Mutational analysis of a minibinder against a Rad51-like domain protein

The target was a protein annotated as containing a DNA recombination and repair protein Rad51-like C-terminal domain. Its binding site lay across several β-strands, the adjoining loops and the edge of a helix. All structures and binding effects described here were computed, not measured.

Target sequence: MKQTFDLDTMLFNLLKGSPEVVSEISGDVYSLGERPDDSQDEDIVVNSIDLTQEYLPQLGTSNVNIHVSDMEVQIKKKKQKKANRKRLKAISTIVLKTLKAAKFDGLAMVVTNQTVLNEPSLSQHYVNIRIDWIIH

Starting sequence of the 68-residue binder: DKEQRAFLKQFIQDYKDFKKEYYRKLREYKKGGASGKERKRQKIDLIKMKKKLKRMKRLIYDMKKQLQ

Here is the predicted structure of the unmutated complex.
């Protein structure tokens, strides 16, 4: 049986080992908690939140979060910070292609959801990509 | 591709087998006869199994959609 740490390592190696991903982002790929707290770079954070241990197949869930700093825009004579939707989409497109093309023996990695969330403490938005695992 | 379809076919069989076990345990629960502690354990196990069945069913749907 695998652990959530194994899923984190597999996601990290897949994304960090992709030239298309690495060349597209200004920052880096991290496991949860390893991204610099004050980073303003375009970073990818992987985090596995659950993996069953009782029976095979194991069912697991991971997040791949794509962080992009907000753009400053002027609306009604006020400066506001808004999501950089073009960069969020561009990076997400490459990451999704990489995730969907991945092959692992004896398991499936299924992209099951995508959403955009606000991180106001950093003036950032991030794309959350949900991954479900089936492991024999 | 052929490997992904074979994986999905096996997972569908895993779902069917787990569903059979769920209904077997549900029938035993409905018969009654377990003590208060054991009956609570049976209920908790059935809840966990039902959640796993729902999760497996959703994943089968998502995998079929991706293979089309």
């Amino acid at each position: 049986m695998k652990q959530t740490f194994d899923l984190d390592t597999m996601l990290f190696n897949l994304l960090k080992g992709s030239p298309e991903v690495v060349s597209e982002i200004s920052g880096d790929v991290y496991s949860l908690g390893e991204r610099p707290d004050d980073s303003q770079d375009e970073d990818i954070v992987v985090n596995s939140i659950d993996l069953t241990q009782e029976y095979l197949p194991q069912l697991g869930t991971s997040n791949v979060n794509i962080h992009v700093s907000d753009m400053e825009v002027q609306i009604k004579k006020k400066k506001q910070k808004k999501a950089n939707r073009k960069r969020l989409k561009a990076i997400s497109t490459i990451v999704l292609k990489t995730l969907k093309a991945a092959k692992f023996d004896g398991l499936a990695m299924v992209v099951t959801n995508q959403t955009v969330l606000n991180e106001p403490s950093l003036s950032q938005h991030y794309v959350n990509i949900r991954i479900d695992w089936i492991i024999h | 591709d052929k490997e992904q379809r074979a994986f999905l076919k096996q997972f569908i069989q895993d779902y069917k087998d787990f569903k059979k076990e769920y209904y077997r345990k549900l029938r035993e629960y409905k018969k009654g006869g377990a003590s208060g502690k054991e009956r609570k354990r049976q209920k908790i196990d059935l809840i966990k199994m039902k959640k796993k069945l729902k999760r497996m069913k959703r994943l089968i749907y998502d995998m079929k959609k991706q293979l089309q």

The binder met the site with two helices. From helix 1, F7 and F11 covered a largely nonpolar patch that included target P57, L59, L107, A108 and I134, with D14 alongside. Helix 2 contributed K52, R55, L59, M63 and Q66. Each variant carried one new binder mutation and was compared with the template, the best design up to that point.

Predicted binding to the target after K9→R was essentially unchanged. Neither lysine nor arginine at this helix 1 position made a stable contact with the target, and the starting design remained the template.

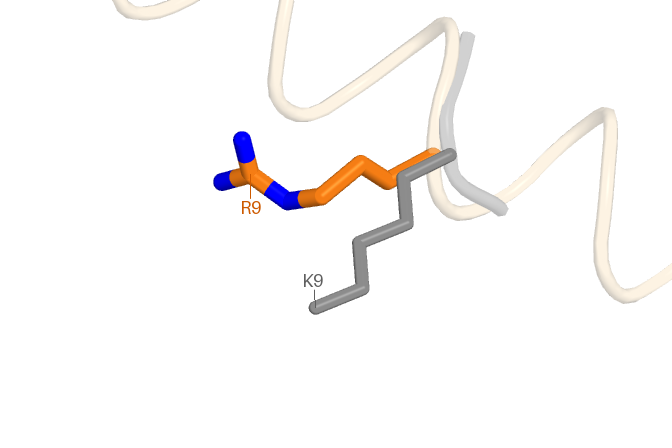
K9→R, with no target residue near enough to draw; close-ups show the old side chain in gray, the new one in orange and target residues in blue. Only one of the repeated predictions is pictured each time, with dashes for its possible hydrogen bonds; the text goes by what most predictions agree on, which may be fewer bonds.

Carrying A34→G, the binder was expected to attach about as firmly as before. This loop residue had no lasting contact with the target, with or without its methyl group. The mutation was not retained.

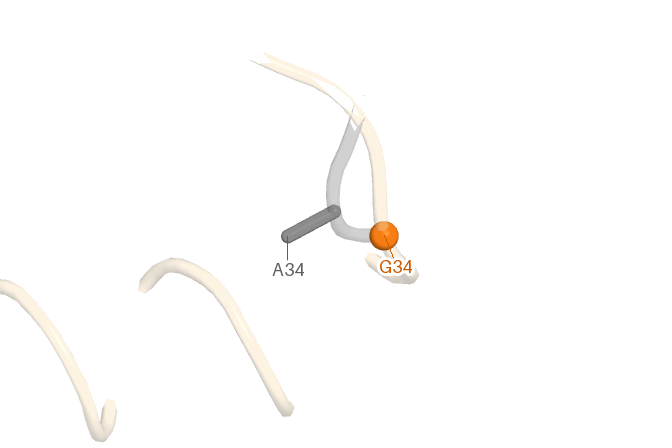
A34→G, with the old binder superposed on the new pose and no target residue near enough to draw.

In the L59→E variant, predicted recognition of the target was much poorer. Binder L59, on helix 2, had rested against target D132 and I134, whereas the variant yielded no reliable bound model. A carboxylate next to an aspartate and a hydrophobic side chain would plausibly suffer both repulsion and poor solvation. Leucine was kept.

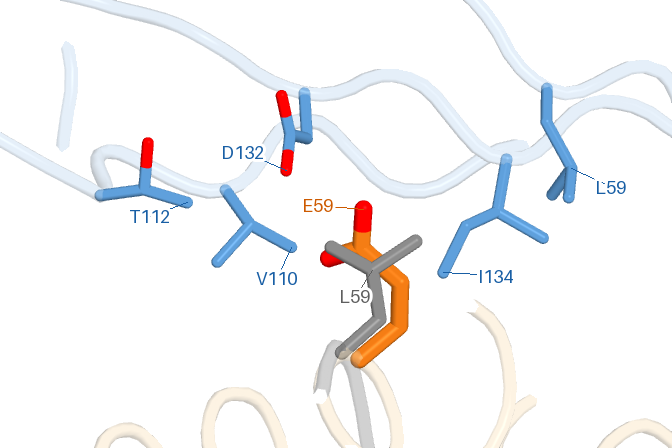
Binder L59→E, shown with target L59, V110, T112, D132 and I134.

Modelled binding after F11→L fell sharply. The phenylalanine on helix 1 had lain against target P57, L59 and I134, and with leucine the binder could not be placed with confidence. Since leucine is also hydrophobic, the size and flat shape of the ring probably mattered. The template was unchanged.

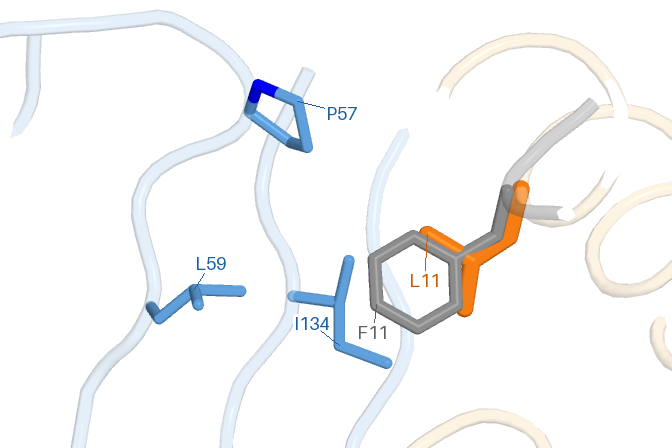
F11→L, shown with target P57, L59 and I134.

With Q4→K, the binder was predicted to attach more firmly. The glutamine, near the start of helix 1, had made no persistent contact, while the lysine donated a hydrogen bond to the backbone of target K100. Its longer reach likely added an anchor at the edge of the site. This variant became the template.

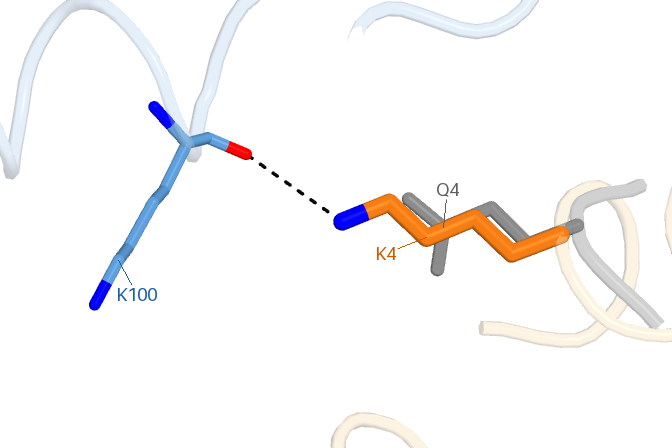
Q4→K, shown with target K100.

In the R55→E variant, computed recognition was poorer. From helix 2, the arginine had formed a salt bridge with target D50, hydrogen-bonded to target T61 and the G60 backbone, and packed against target L59 and G60. Glutamate only grazed target L59. A new salt bridge between binder R58 and target D132 apparently did not make up for the lost network, and the mutation was dropped.

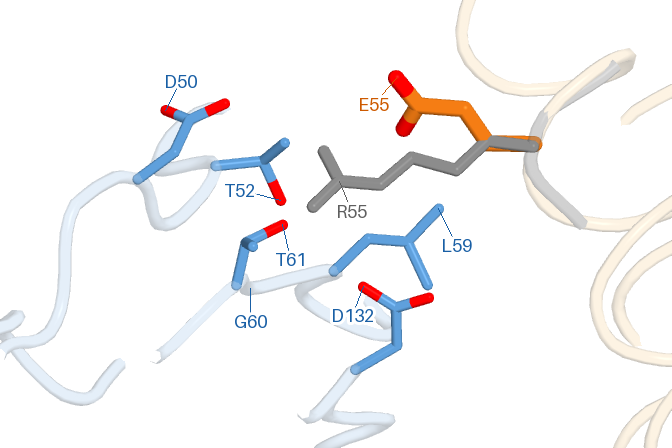
R55→E, shown with target D50, T52, L59, G60, T61 and D132.

Predicted binding after K52→H improved greatly. In the template, this helix 2 lysine had hydrogen-bonded to the backbone of target Y55 and P57 and touched target L59. Histidine kept the bond to P57 and packed against target T52, Y55 and L59, suggesting that a compact ring able to donate a hydrogen bond suited this loop better than a flexible chain.

Elsewhere, binder E3 gained a salt bridge with target K103 and binder K48 settled against target Y55, although binder D62 now lay near the like-charged target D132. The variant, carrying Q4→K/K52→H, became the template.

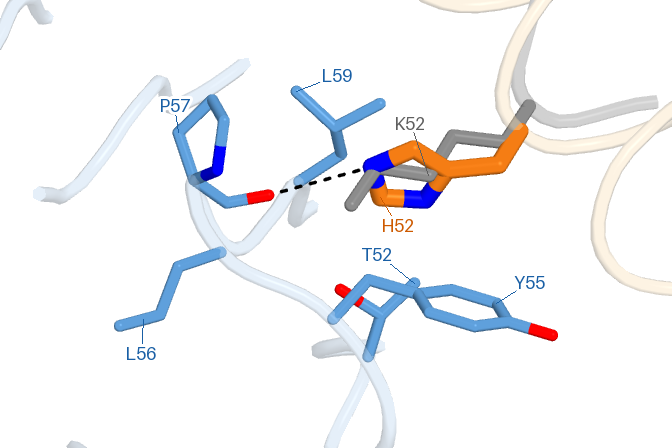
K52→H, shown with target T52, Y55, L56, P57 and L59.

Carrying D14→E, the binder was expected to hold the target about equally well. The aspartate on helix 1 had touched target P57 and hydrogen-bonded to target H136. The longer glutamate preserved that bond and packed on H136 instead of P57, seemingly an even exchange. It was not adopted.

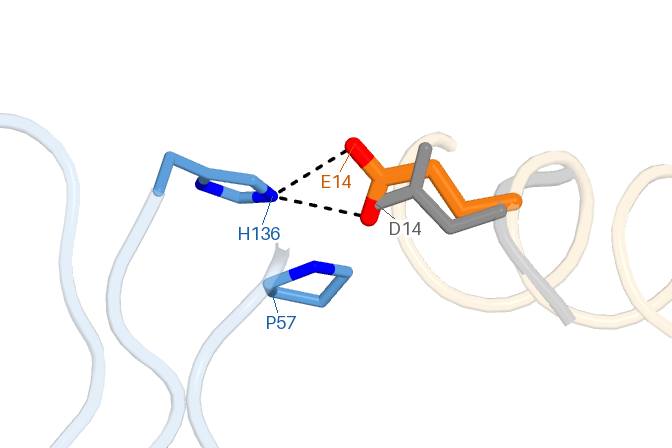
D14→E, shown with target P57 and H136.

In the H52→E variant, predicted recognition declined. Glutamate still touched target Y55 and L59 but lost the contact with target T52 and the hydrogen bond to the P57 backbone, and binder K48 no longer packed on Y55. Unlike lysine or histidine, a charged carboxylate cannot donate to a backbone carbonyl, which may account for part of the decline. Histidine stayed.

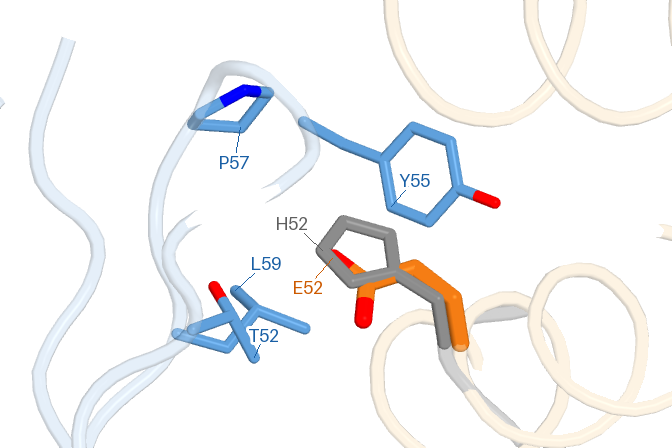
H52→E, shown with target T52, Y55, P57 and L59.

Computed binding after F11→M was greatly reduced. Methionine reached target P57 and I134 but not target L59. New contacts from binder Q10 to target H136 and from binder M56 to target L59 did not rescue the variant, which was discarded. As with leucine, an aliphatic chain appeared unable to fill the space occupied by the aromatic ring.

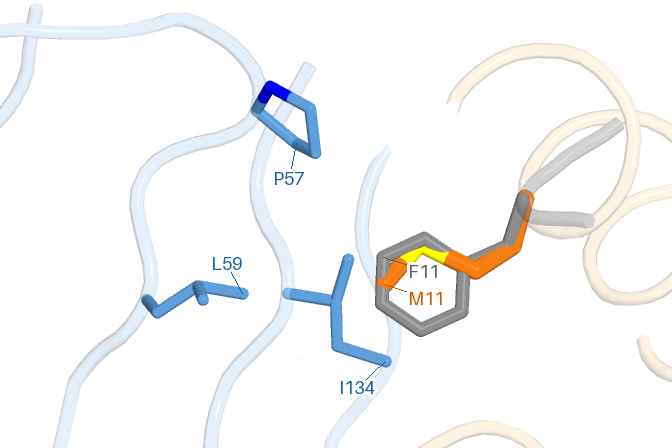
F11→M, shown with target P57, L59 and I134.

With K48→R, the predicted grip on the target was about the same. The lysine on helix 2 had formed a salt bridge with target E54 and lain against target Y55, and arginine kept only the latter contact. That salt bridge therefore seemed to contribute little. The template retained lysine.

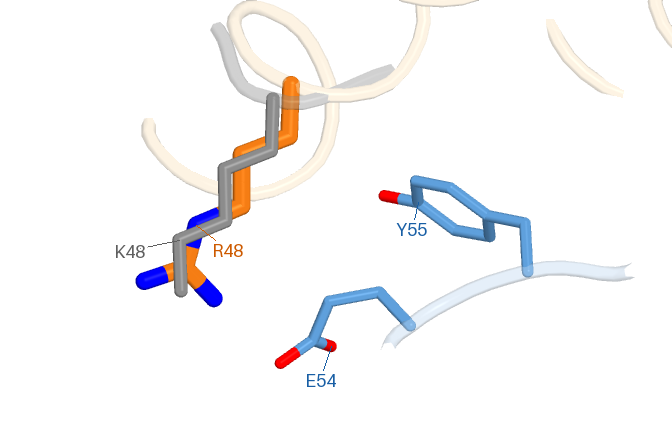
K48→R, shown with target E54 and Y55.

In the R55→M variant, modelled recognition was far poorer. Methionine preserved packing against target L59 but gave up the salt bridge to target D50 and every interaction with target G60 and T61. Together with the glutamate result, this implied that the position depended on the charge and hydrogen-bond donors of the guanidinium group. Arginine was kept.

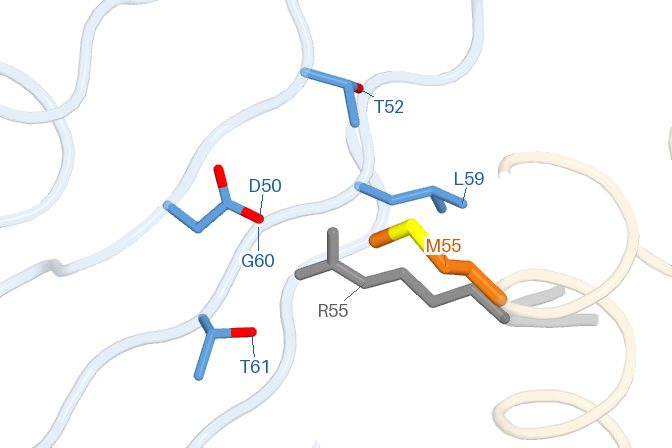
R55→M, shown with target D50, T52, L59, G60 and T61.

Predicted binding after D62→I improved. The aspartate on helix 2 had sat close to the negative charge of target D132, whereas isoleucine packed against target T112. Relief of repulsion and added nonpolar contact could both have contributed, and this single substitution did not separate them. Although binder R55 lost its packing on target G60, the variant became the template, now Q4→K/K52→H/D62→I.

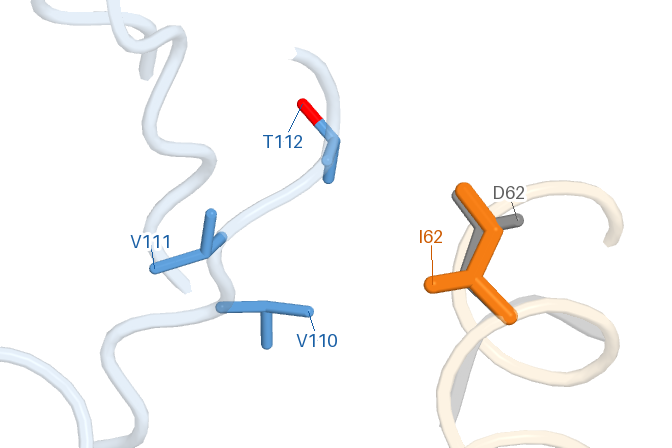
D62→I, shown with target V110, V111 and T112.

Carrying H52→E on this new template, the binder was predicted to attach less firmly. As before, contact with target T52 and the bond to the target P57 backbone disappeared, as did the packing of binder K48 on target Y55. The preference for histidine thus held with either residue at binder position 62, and the mutation was again set aside.

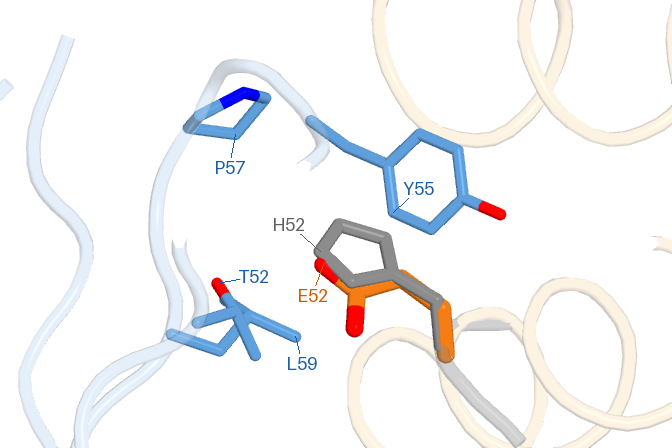
H52→E in the I62 template, shown with target T52, Y55, P57 and L59.

In the D14→H variant, predicted recognition was intact. Histidine packed against target P57 and H136 without the aspartate's hydrogen bond. Binder Q10 now bonded to and touched H136, possibly compensating, and binder E3 packed on target K103. Position 14 evidently tolerated several polar side chains, and the template kept aspartate.

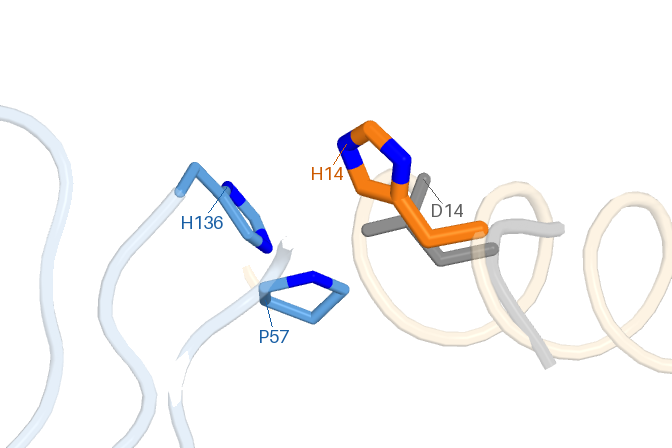
D14→H, shown with target P57 and H136.

Modelled binding after F18→Y was reduced. Both rings packed from helix 1 against target Y55, but in the variant binder H52 lost its hydrogen bond to the target P57 backbone. The added hydroxyl may have disturbed the fit around this loop, although the contacts did not show how. Phenylalanine was retained.

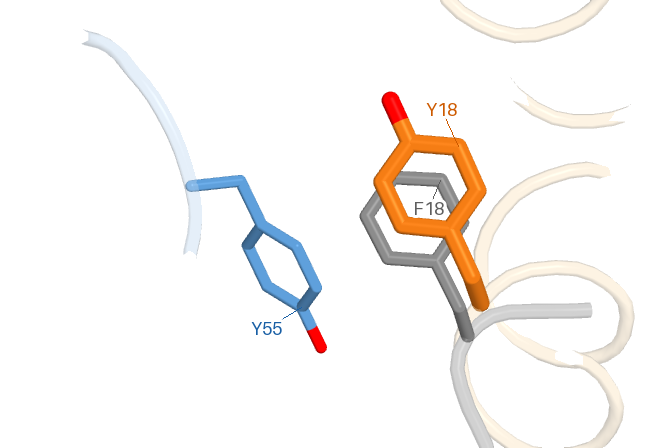
F18→Y, shown with target Y55.

With L59→A, the binder was expected to attach much less firmly. Alanine still touched target I134 but no longer reached target D132, and a hydrogen bond from binder D45 to target Y55 was also lost. The truncation probably left a gap between helix 2 and the target strands, and it was not carried forward.

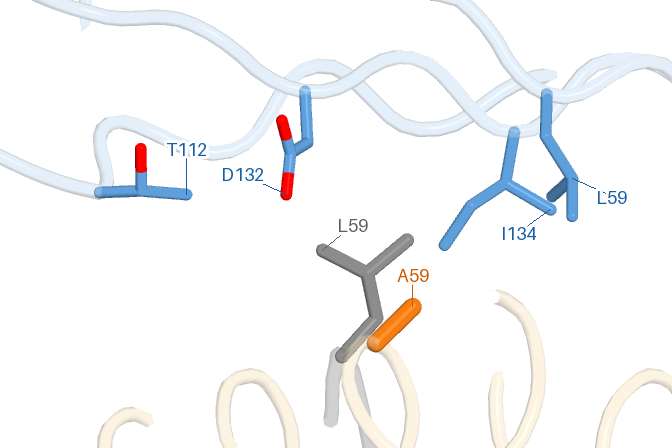
Binder L59→A, shown with target L59, T112, D132 and I134.

In the F7→I variant, computed recognition was poorer. The phenylalanine on helix 1 had spanned target L107, A108, I134 and H136, while isoleucine only brushed L107 and A108. The shorter, branched side chain seemed unable to cover this surface, and a new contact between binder Q10 and target H136 did not offset the loss. The template stood.

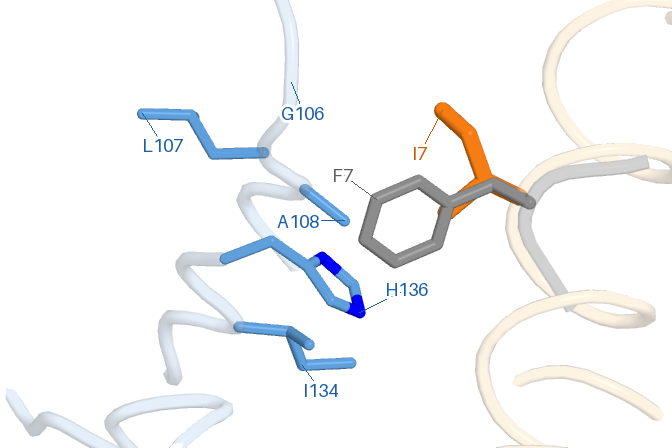
F7→I, shown with target G106, L107, A108, I134 and H136.

Predicted binding after L59→N was reduced. Asparagine, close to leucine in size, maintained contact with target D132 and I134, but binder M63 lost its packing on I134 and binder D45 its bond to target Y55. The penalty was smaller than with alanine or glutamate, suggesting that uncharged bulk met part of the requirement and hydrophobicity the rest. Leucine remained.

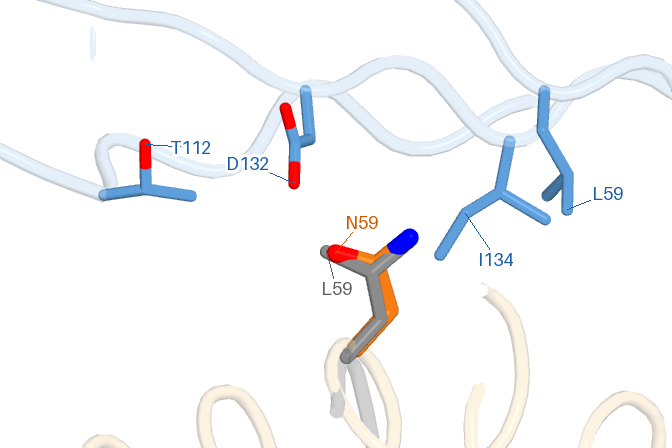
Binder L59→N, shown with target L59, T112, D132 and I134.

The best design overall carried Q4→K/K52→H/D62→I. It was predicted to bind far better than the starting design, and its interface was modelled with confidence.

Final binder sequence: DKEKRAFLKQFIQDYKDFKKEYYRKLREYKKGGASGKERKRQKIDLIKMKKHLKRMKRLIYIMKKQLQ

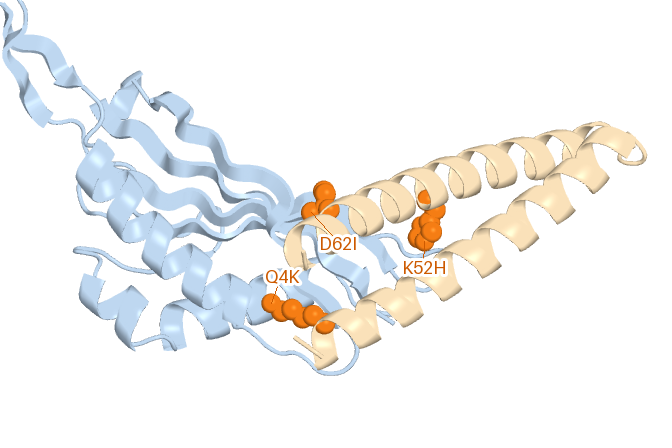
The final complex, with the target in pale blue, the binder in pale orange and the side chains that differ from the start as orange spheres.

Taken together, the predictions favored a hydrophobic core around target I134, made of phenylalanines at binder positions 7 and 11 and leucine at binder position 59. Beside it, they favored arginine at binder position 55, engaging target D50 and T61, and histidine at binder position 52, packing into the loop around target Y55 while bonding to the P57 backbone. At the margins, binder K4 reached the target K100 backbone and binder I62 supplied a nonpolar contact with target T112. Binder M63 and Q66 also contacted the target but were not varied.

The predictions disfavored aliphatic replacements for the two core phenylalanines, a small or polar residue at binder position 59, loss of the arginine at 55 and a hydroxyl on binder F18. Acidic side chains fared poorly at binder positions 52, 55, 59 and 62, the last three of which lay near target aspartates. Binder positions 9, 14, 34 and 48 accepted the substitutions tested with little predicted effect.